Scientist: The target is an antibiotic biosynthesis monooxygenase, with this sequence: MEAIGLLVTLEARPGKEADAEAFLKSAQPLARNENGTLKWYAIKIGPGKFGIFDTFANEAGRNAHLTGEIAKTLGARANELFATPPQVEKVEILASTPSKN

The starting design is a 94-residue minibinder: MALSKEEVLKDFSDVLKELEKEVKAGAKSTEIYDIIKKILNGIMNNPERYYPQKKEVYKFLKDLEKFLEKYKKRLGDMESVKIVIEDLEEEAKK

Here is the predicted structure of the unmutated complex.
């Protein structure tokens, strides 16, 4: 059950918009292999503005993600790709619906 | 089994010394991240070994925050690590 999540907001440096988008897309296989990460979305919010929204059953899963390879590589490339430090917010999932087929 | 106070203090001192040594030697932020990740995962995954010495854990986490702030321009913010540190600090205050 998805109880908690992270909301990450990213502002690409001018001229780094395509590189930031490519970086986010490249993280998808890493996210798929994280057993505690239940859903993971890389999102585009607007020109040069991106984000990640992901969900976890509990704090153990969220903390494992925060010490995982995606977090590590995001931190390592943040100065290159983003104009301001990434904003990372812990969230509670108040409501959701099941996936539709 | 729980670690003694002396064992906990040695572990934390060794980690802080290693971090200073590696950053001064020019280690990449990803290498510093790996050192920090290892001890944080050790605490998170073995709370019964560390939290009998919760004052020492709290002090170490504060010292780790000071290390990250001291080298912020070199290493970046490491926001994900900071969030985990804060969660572990809250656990140590209980």

Where does it sit?

Colleague: Its helices 2 and 5 lie against a mostly helical stretch of the target, from E59 to A76, and helix 5 also reaches the target's strand residues V88 and K90. Every structure and binding outcome we discuss is a computed prediction, not a measurement.

Scientist: Binder Y33, in helix 2, rests against target T67 and K72 and hydrogen-bonds to the backbone of L66, T67 and G68. How would Y33L change the binder's engagement with the target?

Colleague: It is predicted to weaken engagement greatly, so the starting design remains the incumbent, our best so far. The variant has no reliable placement on the target. Leucine gives up both the ring and the hydroxyl, and this design alone cannot say which matters.

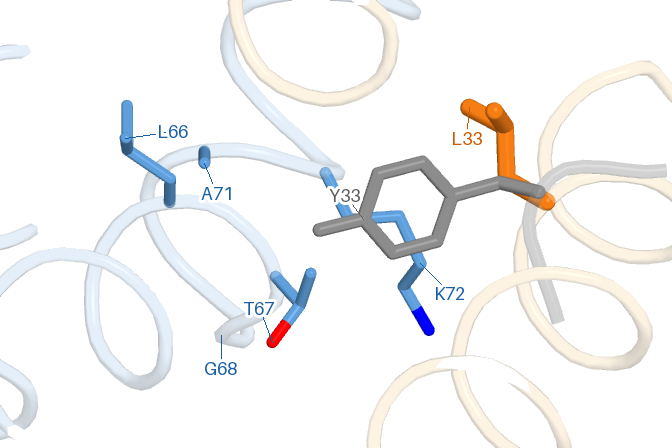
Y33L beside target L66, T67, G68 and K72, with the old side chain gray, the new one orange and target residues blue. Dashes in these pictures mark polar contacts in a single prediction; only those that persist from model to model count as bonds in the text.

Scientist: Binder D87, in helix 5, forms a salt bridge with target K90 but lies near the like-charged E59. Would D87V hurt the binder's grip?

Colleague: Yes, modelled binding falls sharply, and no dependable arrangement emerges. Losing the salt bridge probably costs more than relieving any repulsion from E59 repays.

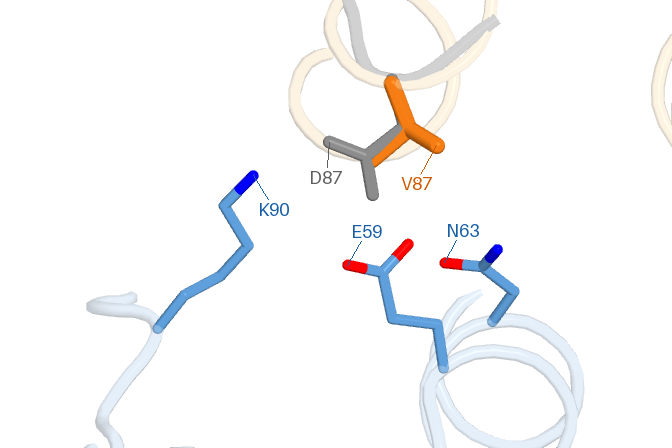
D87V with target E59, N63 and K90.

Scientist: Binder K37, in helix 2, leans on target T67. Pick the word for the K37R variant's binding: stronger or weaker?

Colleague: Stronger, by prediction, and it becomes the incumbent. Arginine still touches T67, and adds a hydrogen bond to that residue's backbone and a salt bridge with target E69. Its broad guanidinium group seems able to serve both partners, outweighing the nearby positive charge of target K72.

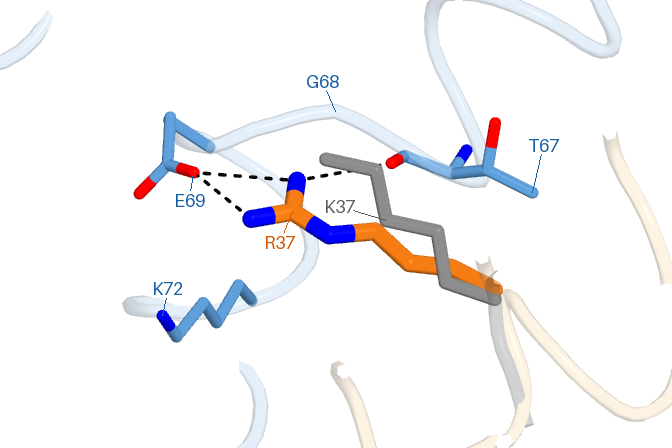
K37R with target T67, E69 and K72.

Scientist: Binder S29, in helix 2, only grazes target A76. Should S29F go into the affinity-maturation round?

Colleague: Yes; it seems to boost computed binding, and joins R37 in the incumbent. The ring lies on target G75 and A76, whose small size probably leaves room for a broad, flat side chain. Elsewhere, binder D87 comes against target N63, and binder D34 is no longer close to the like-charged target E69.

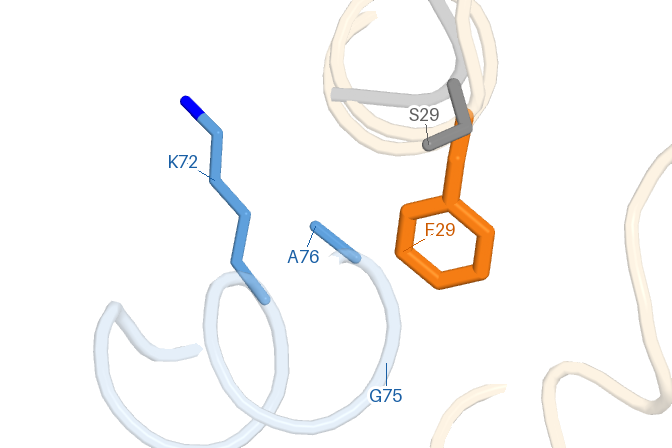
S29F with target K72, G75 and A76.

Scientist: Binder V84, in helix 5, nestles against target N63, L66 and T67. How would V84L change engagement?

Colleague: It is expected to weaken engagement severely. Leucine keeps N63 and L66 but loses T67. Binder Y33 also leaves target A71, and binder R37 loses its backbone hydrogen bond and salt bridge. That suggests the larger side chain fits poorly and disturbs the seating of helix 2.

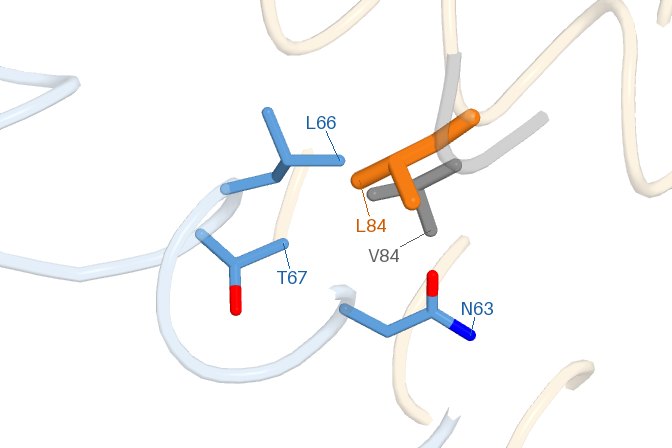
V84L with target N63, L66 and T67.

Scientist: Binder M44, in helix 2, touches target N63. Would M44Y hurt the grip?

Colleague: No, predicted binding holds about steady, and the incumbent keeps M44. Tyrosine retains N63, reaches target A60 and hydrogen-bonds to its backbone, while binder N41 gains contacts with target N63 and T67. However, binder V84 loses T67 and binder D87 loses a hydrogen bond to N63, so gains and losses may cancel.

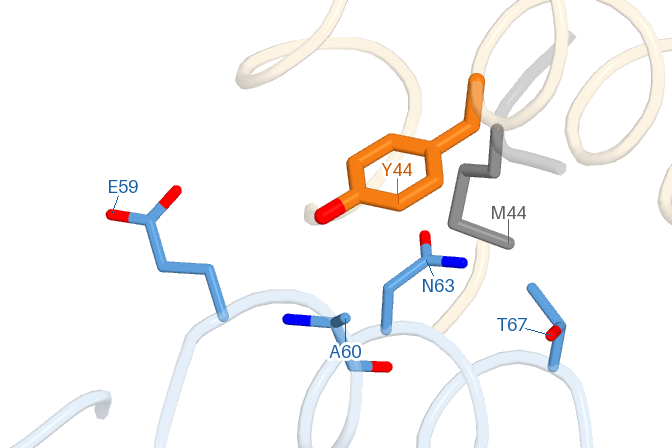
M44Y with target A60, N63 and T67.

Scientist: Binder D34, in helix 2, makes a salt bridge with target K72. Is binding stronger or weaker with D34R?

Colleague: Far weaker in the prediction, with no trustworthy position for the binder. Reversing the charge presumably turns attraction to K72 into repulsion, in a region that already holds binder R37.

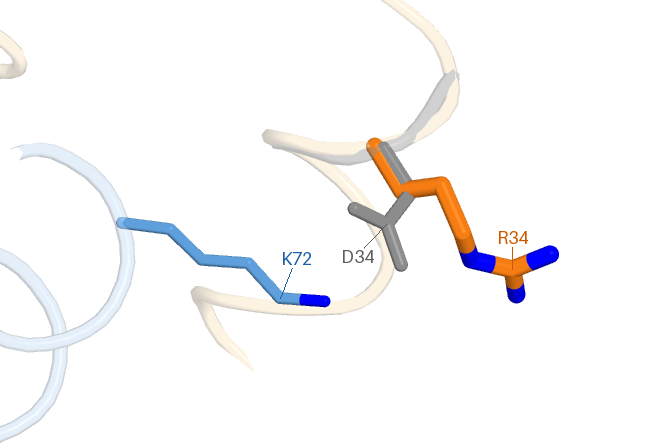
D34R, laid onto the earlier design's pose, with target K72.

Scientist: Back to binder M44 and its contact with target N63. Should M44H go into the maturation round?

Colleague: No; it seems to undermine modelled binding. Histidine touches target A60 instead of N63, and binder D87 loses its hold on N63 too. Methionine and tyrosine both lie against N63, so that contact may be what this position needs.

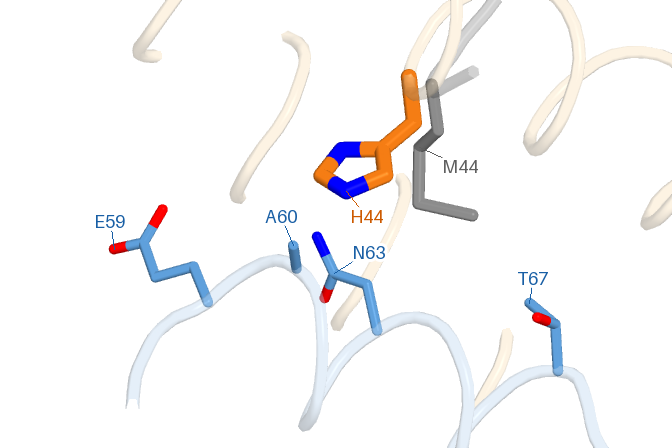
M44H with target A60 and N63.

Scientist: Binder F29 covers target G75 and A76. What would F29K do to engagement?

Colleague: It weakens predicted engagement by a wide margin. Lysine touches G75 and hydrogen-bonds to its backbone, but lets go of A76. A polar bond from a flexible chain is apparently a poor replacement for a ring spanning both residues.

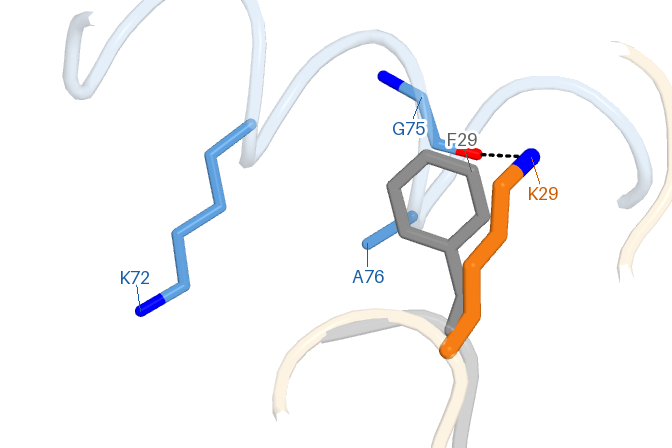
F29K with target G75 and A76.

Scientist: Binder D77, in a loop, just brushes target P85. Would D77Y hurt the grip?

Colleague: No, binding is expected to stay about level, so D77 remains. Tyrosine spreads over target G75, A78, P85 and P86 and hydrogen-bonds to the P86 backbone, while binder D87 stops packing against target N63. The contacts don't explain why so much added surface brings no benefit.

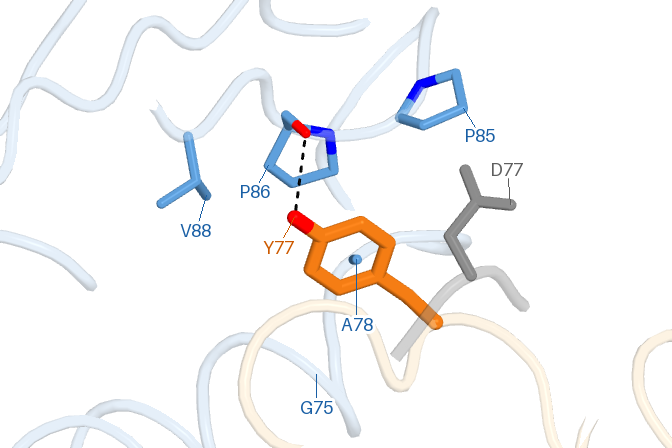
D77Y with target G75, A78, P85 and P86.

Scientist: Take binder V84 again, set against target N63, L66 and T67. Which word fits binding with V84Q: stronger or weaker?

Colleague: Weaker, as modelled. Glutamine only skims T67. Binder R37 gains a hydrogen bond to the L66 backbone, but binder Y33 loses its bonds to L66 and T67 and its packing against T67. A longer, polar side chain seems ill suited to this snug spot.

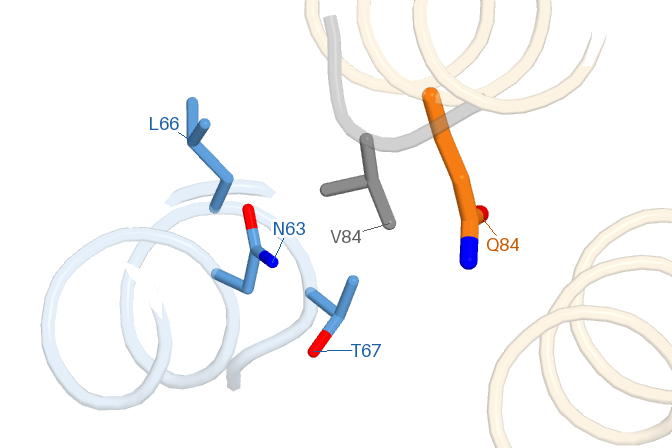
V84Q with target N63, L66 and T67.

Scientist: V84M puts a flexible, nonpolar side chain where valine meets those same target residues. Does it belong in the maturation round?

Colleague: No; it seems to undermine predicted binding badly, leaving no convincing bound arrangement. With leucine, glutamine and methionine all behind valine, the likely requirement is a compact shape, and hydrophobicity alone is not enough.

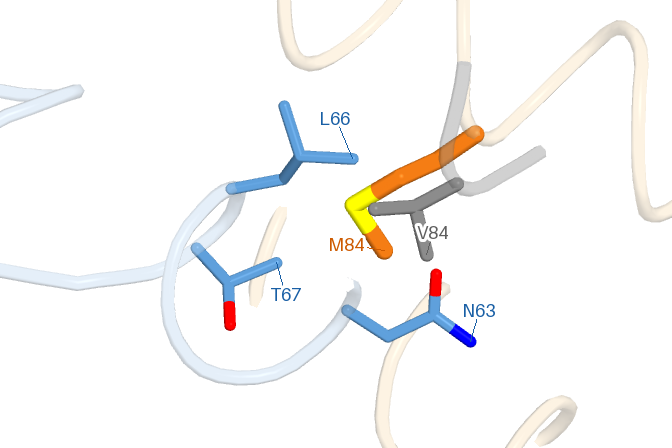
V84M with target N63, L66 and T67.

Scientist: Binder R37 touches target T67, bonds to its backbone and pairs with E69, close to K72. How would R37Q change engagement?

Colleague: It weakens computed engagement. Glutamine preserves both interactions with T67 and avoids the like charge of K72, but gives up the E69 salt bridge. The original lysine also lacks that bridge, which points to it as arginine's likely advantage.

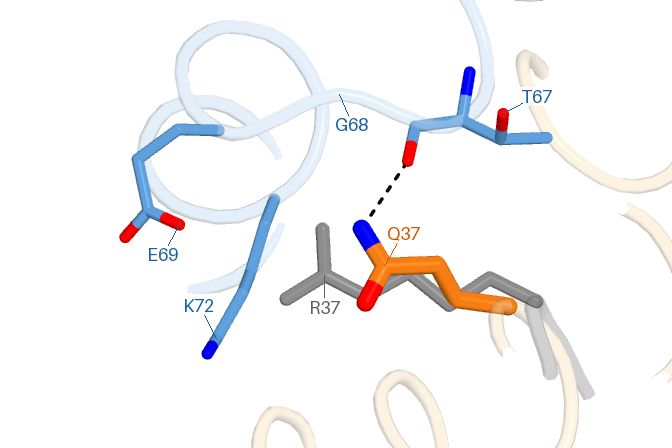
R37Q with target T67, E69 and K72.

Scientist: F29V replaces the binder's ring over target G75 and A76 with a smaller nonpolar group. Would that hurt the grip?

Colleague: Yes, it is predicted to weaken binding a great deal. Valine scarcely reaches A76, and new packing of binder D34 against target K72 does not compensate. Taken with serine and lysine, this suggests the position has to cover both G75 and A76.

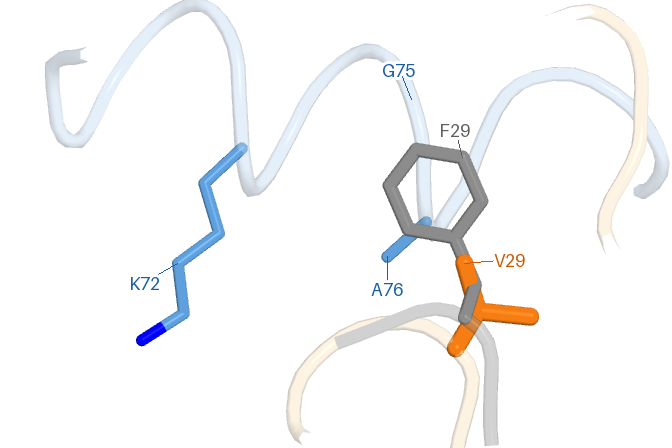
F29V with target K72, G75 and A76.

Scientist: In the incumbent, binder Y33 lies against target T67, A71 and K72 and hydrogen-bonds to the backbone from L66 to G68. Pick the word for binding with Y33F: stronger or weaker?

Colleague: Stronger, according to the prediction, so F33 joins F29 and R37 in the incumbent. The hydrogen bonds disappear, while the ring stays against T67, A71 and K72. Burying a hydroxyl means stripping it of water, and those bonds perhaps fail to repay that cost.

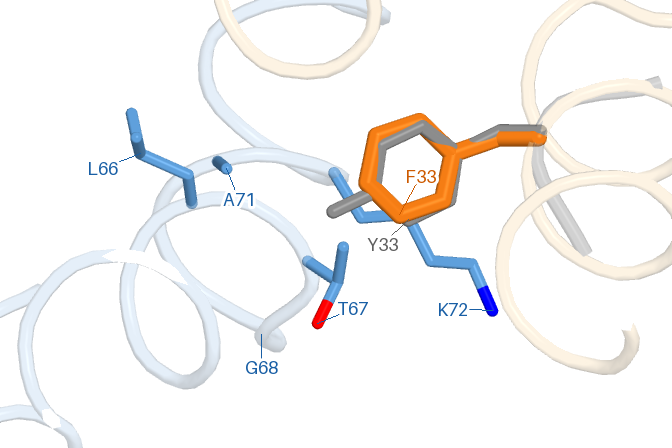
Y33F with target L66, T67, G68, A71 and K72.

Scientist: With binder F33 now resting on target T67, A71 and K72, should F33L go into the maturation round?

Colleague: No; modelled binding drops steeply, and the binder cannot be placed with confidence. No hydroxyl is at stake this time, so the missing ring probably explains both leucine designs at this position.

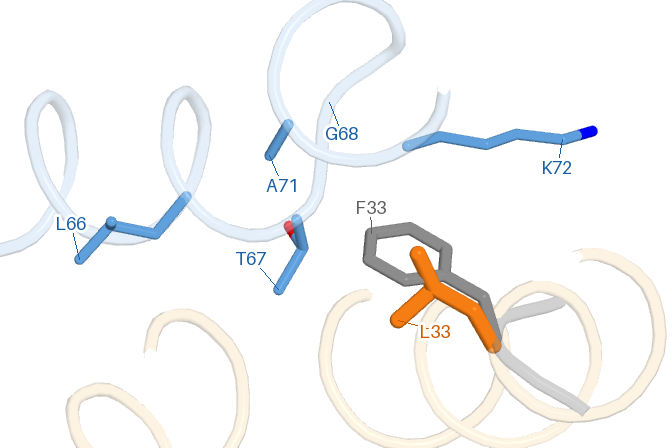
F33L with target T67, A71 and K72.

Scientist: F33E puts a negative charge where that binder ring meets target T67, A71 and K72. How would it change engagement?

Colleague: It is expected to weaken engagement drastically. Glutamate finds no lasting partner, even with K72 nearby. Binder R37 and M44 pick up other contacts, but binder F29 loses target A76, T30 loses K72 and R37 loses its bridge to E69. The ring appears to hold its neighbors in position as well.

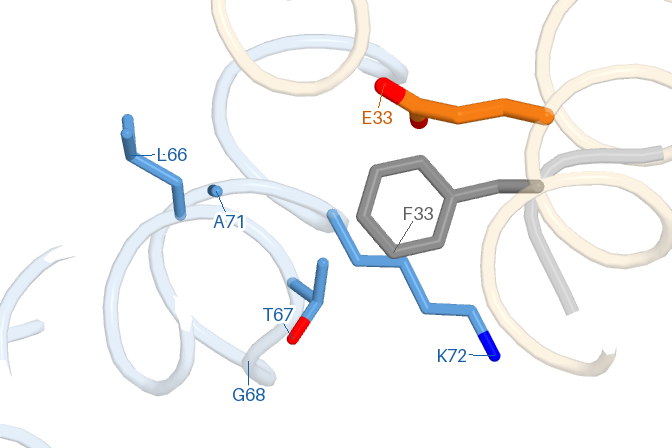
F33E with target T67, A71 and K72.

Scientist: Binder E79, in helix 5, sits against target V88. Would E79V hurt the grip?

Colleague: No, computed binding is about the same, and the substitution is not carried forward. Valine touches V88 too, which suggests that this contact does not depend on charge.

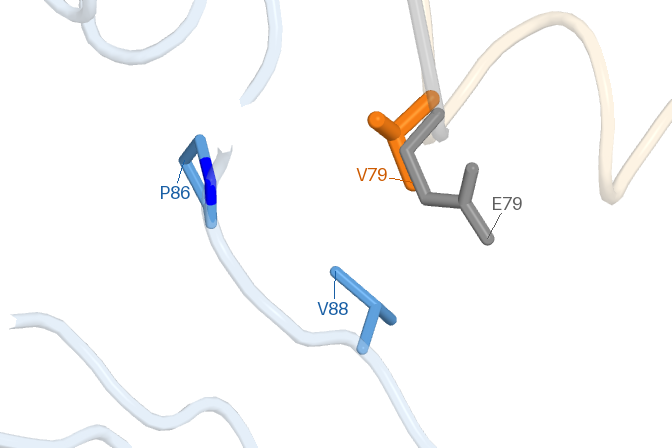
E79V with target P86 and V88.

Scientist: Which design comes out best overall?

Colleague: The one carrying S29F, Y33F and K37R. It is predicted to bind far better than the start, with a confidently modelled interface. Its sequence is: MALSKEEVLKDFSDVLKELEKEVKAGAKFTEIFDIIRKILNGIMNNPERYYPQKKEVYKFLKDLEKFLEKYKKRLGDMESVKIVIEDLEEEAKK

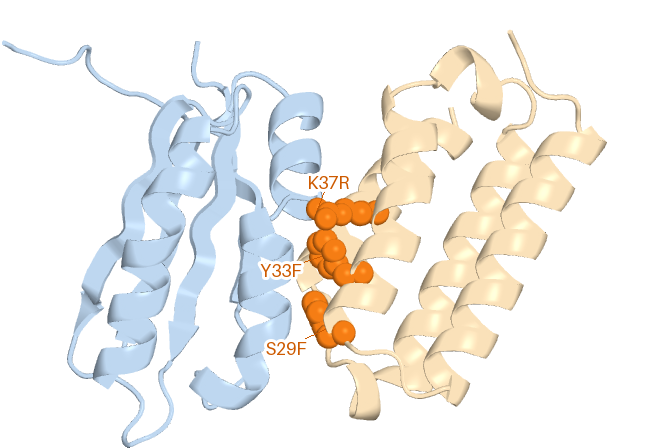
The whole final complex, with the target pale blue, the binder pale orange and the side chains changed by S29F, Y33F and K37R as orange spheres.

Scientist: So what does this target want from a binder?

Colleague: On binder helix 2, the predictions favor two aromatic rings: F29 over target G75 and A76, and F33 against target T67, A71 and K72, where phenylalanine does better than tyrosine. On helix 5, they favor a compact valine at 84, against target N63, L66 and T67. Around these they favor matched charges, with binder D34 facing target K72, R37 facing E69 and D87 facing K90. Binder T30, N41, S80 and I83 also make contact, though their preferences are untested.

Scientist: And what should a designer avoid?

Colleague: The predictions go against removing either ring, lengthening the side chain at binder position 84, or giving up those salt bridges. Position 44 accepts methionine or tyrosine, which both touch target N63, but fares worse with histidine. Tyrosine at 77 and valine at 79 are tolerated without clear gain. Extra contacts alone do not assure better predicted binding here; what is favored is well-seated rings, a close fit at 84 and paired charges.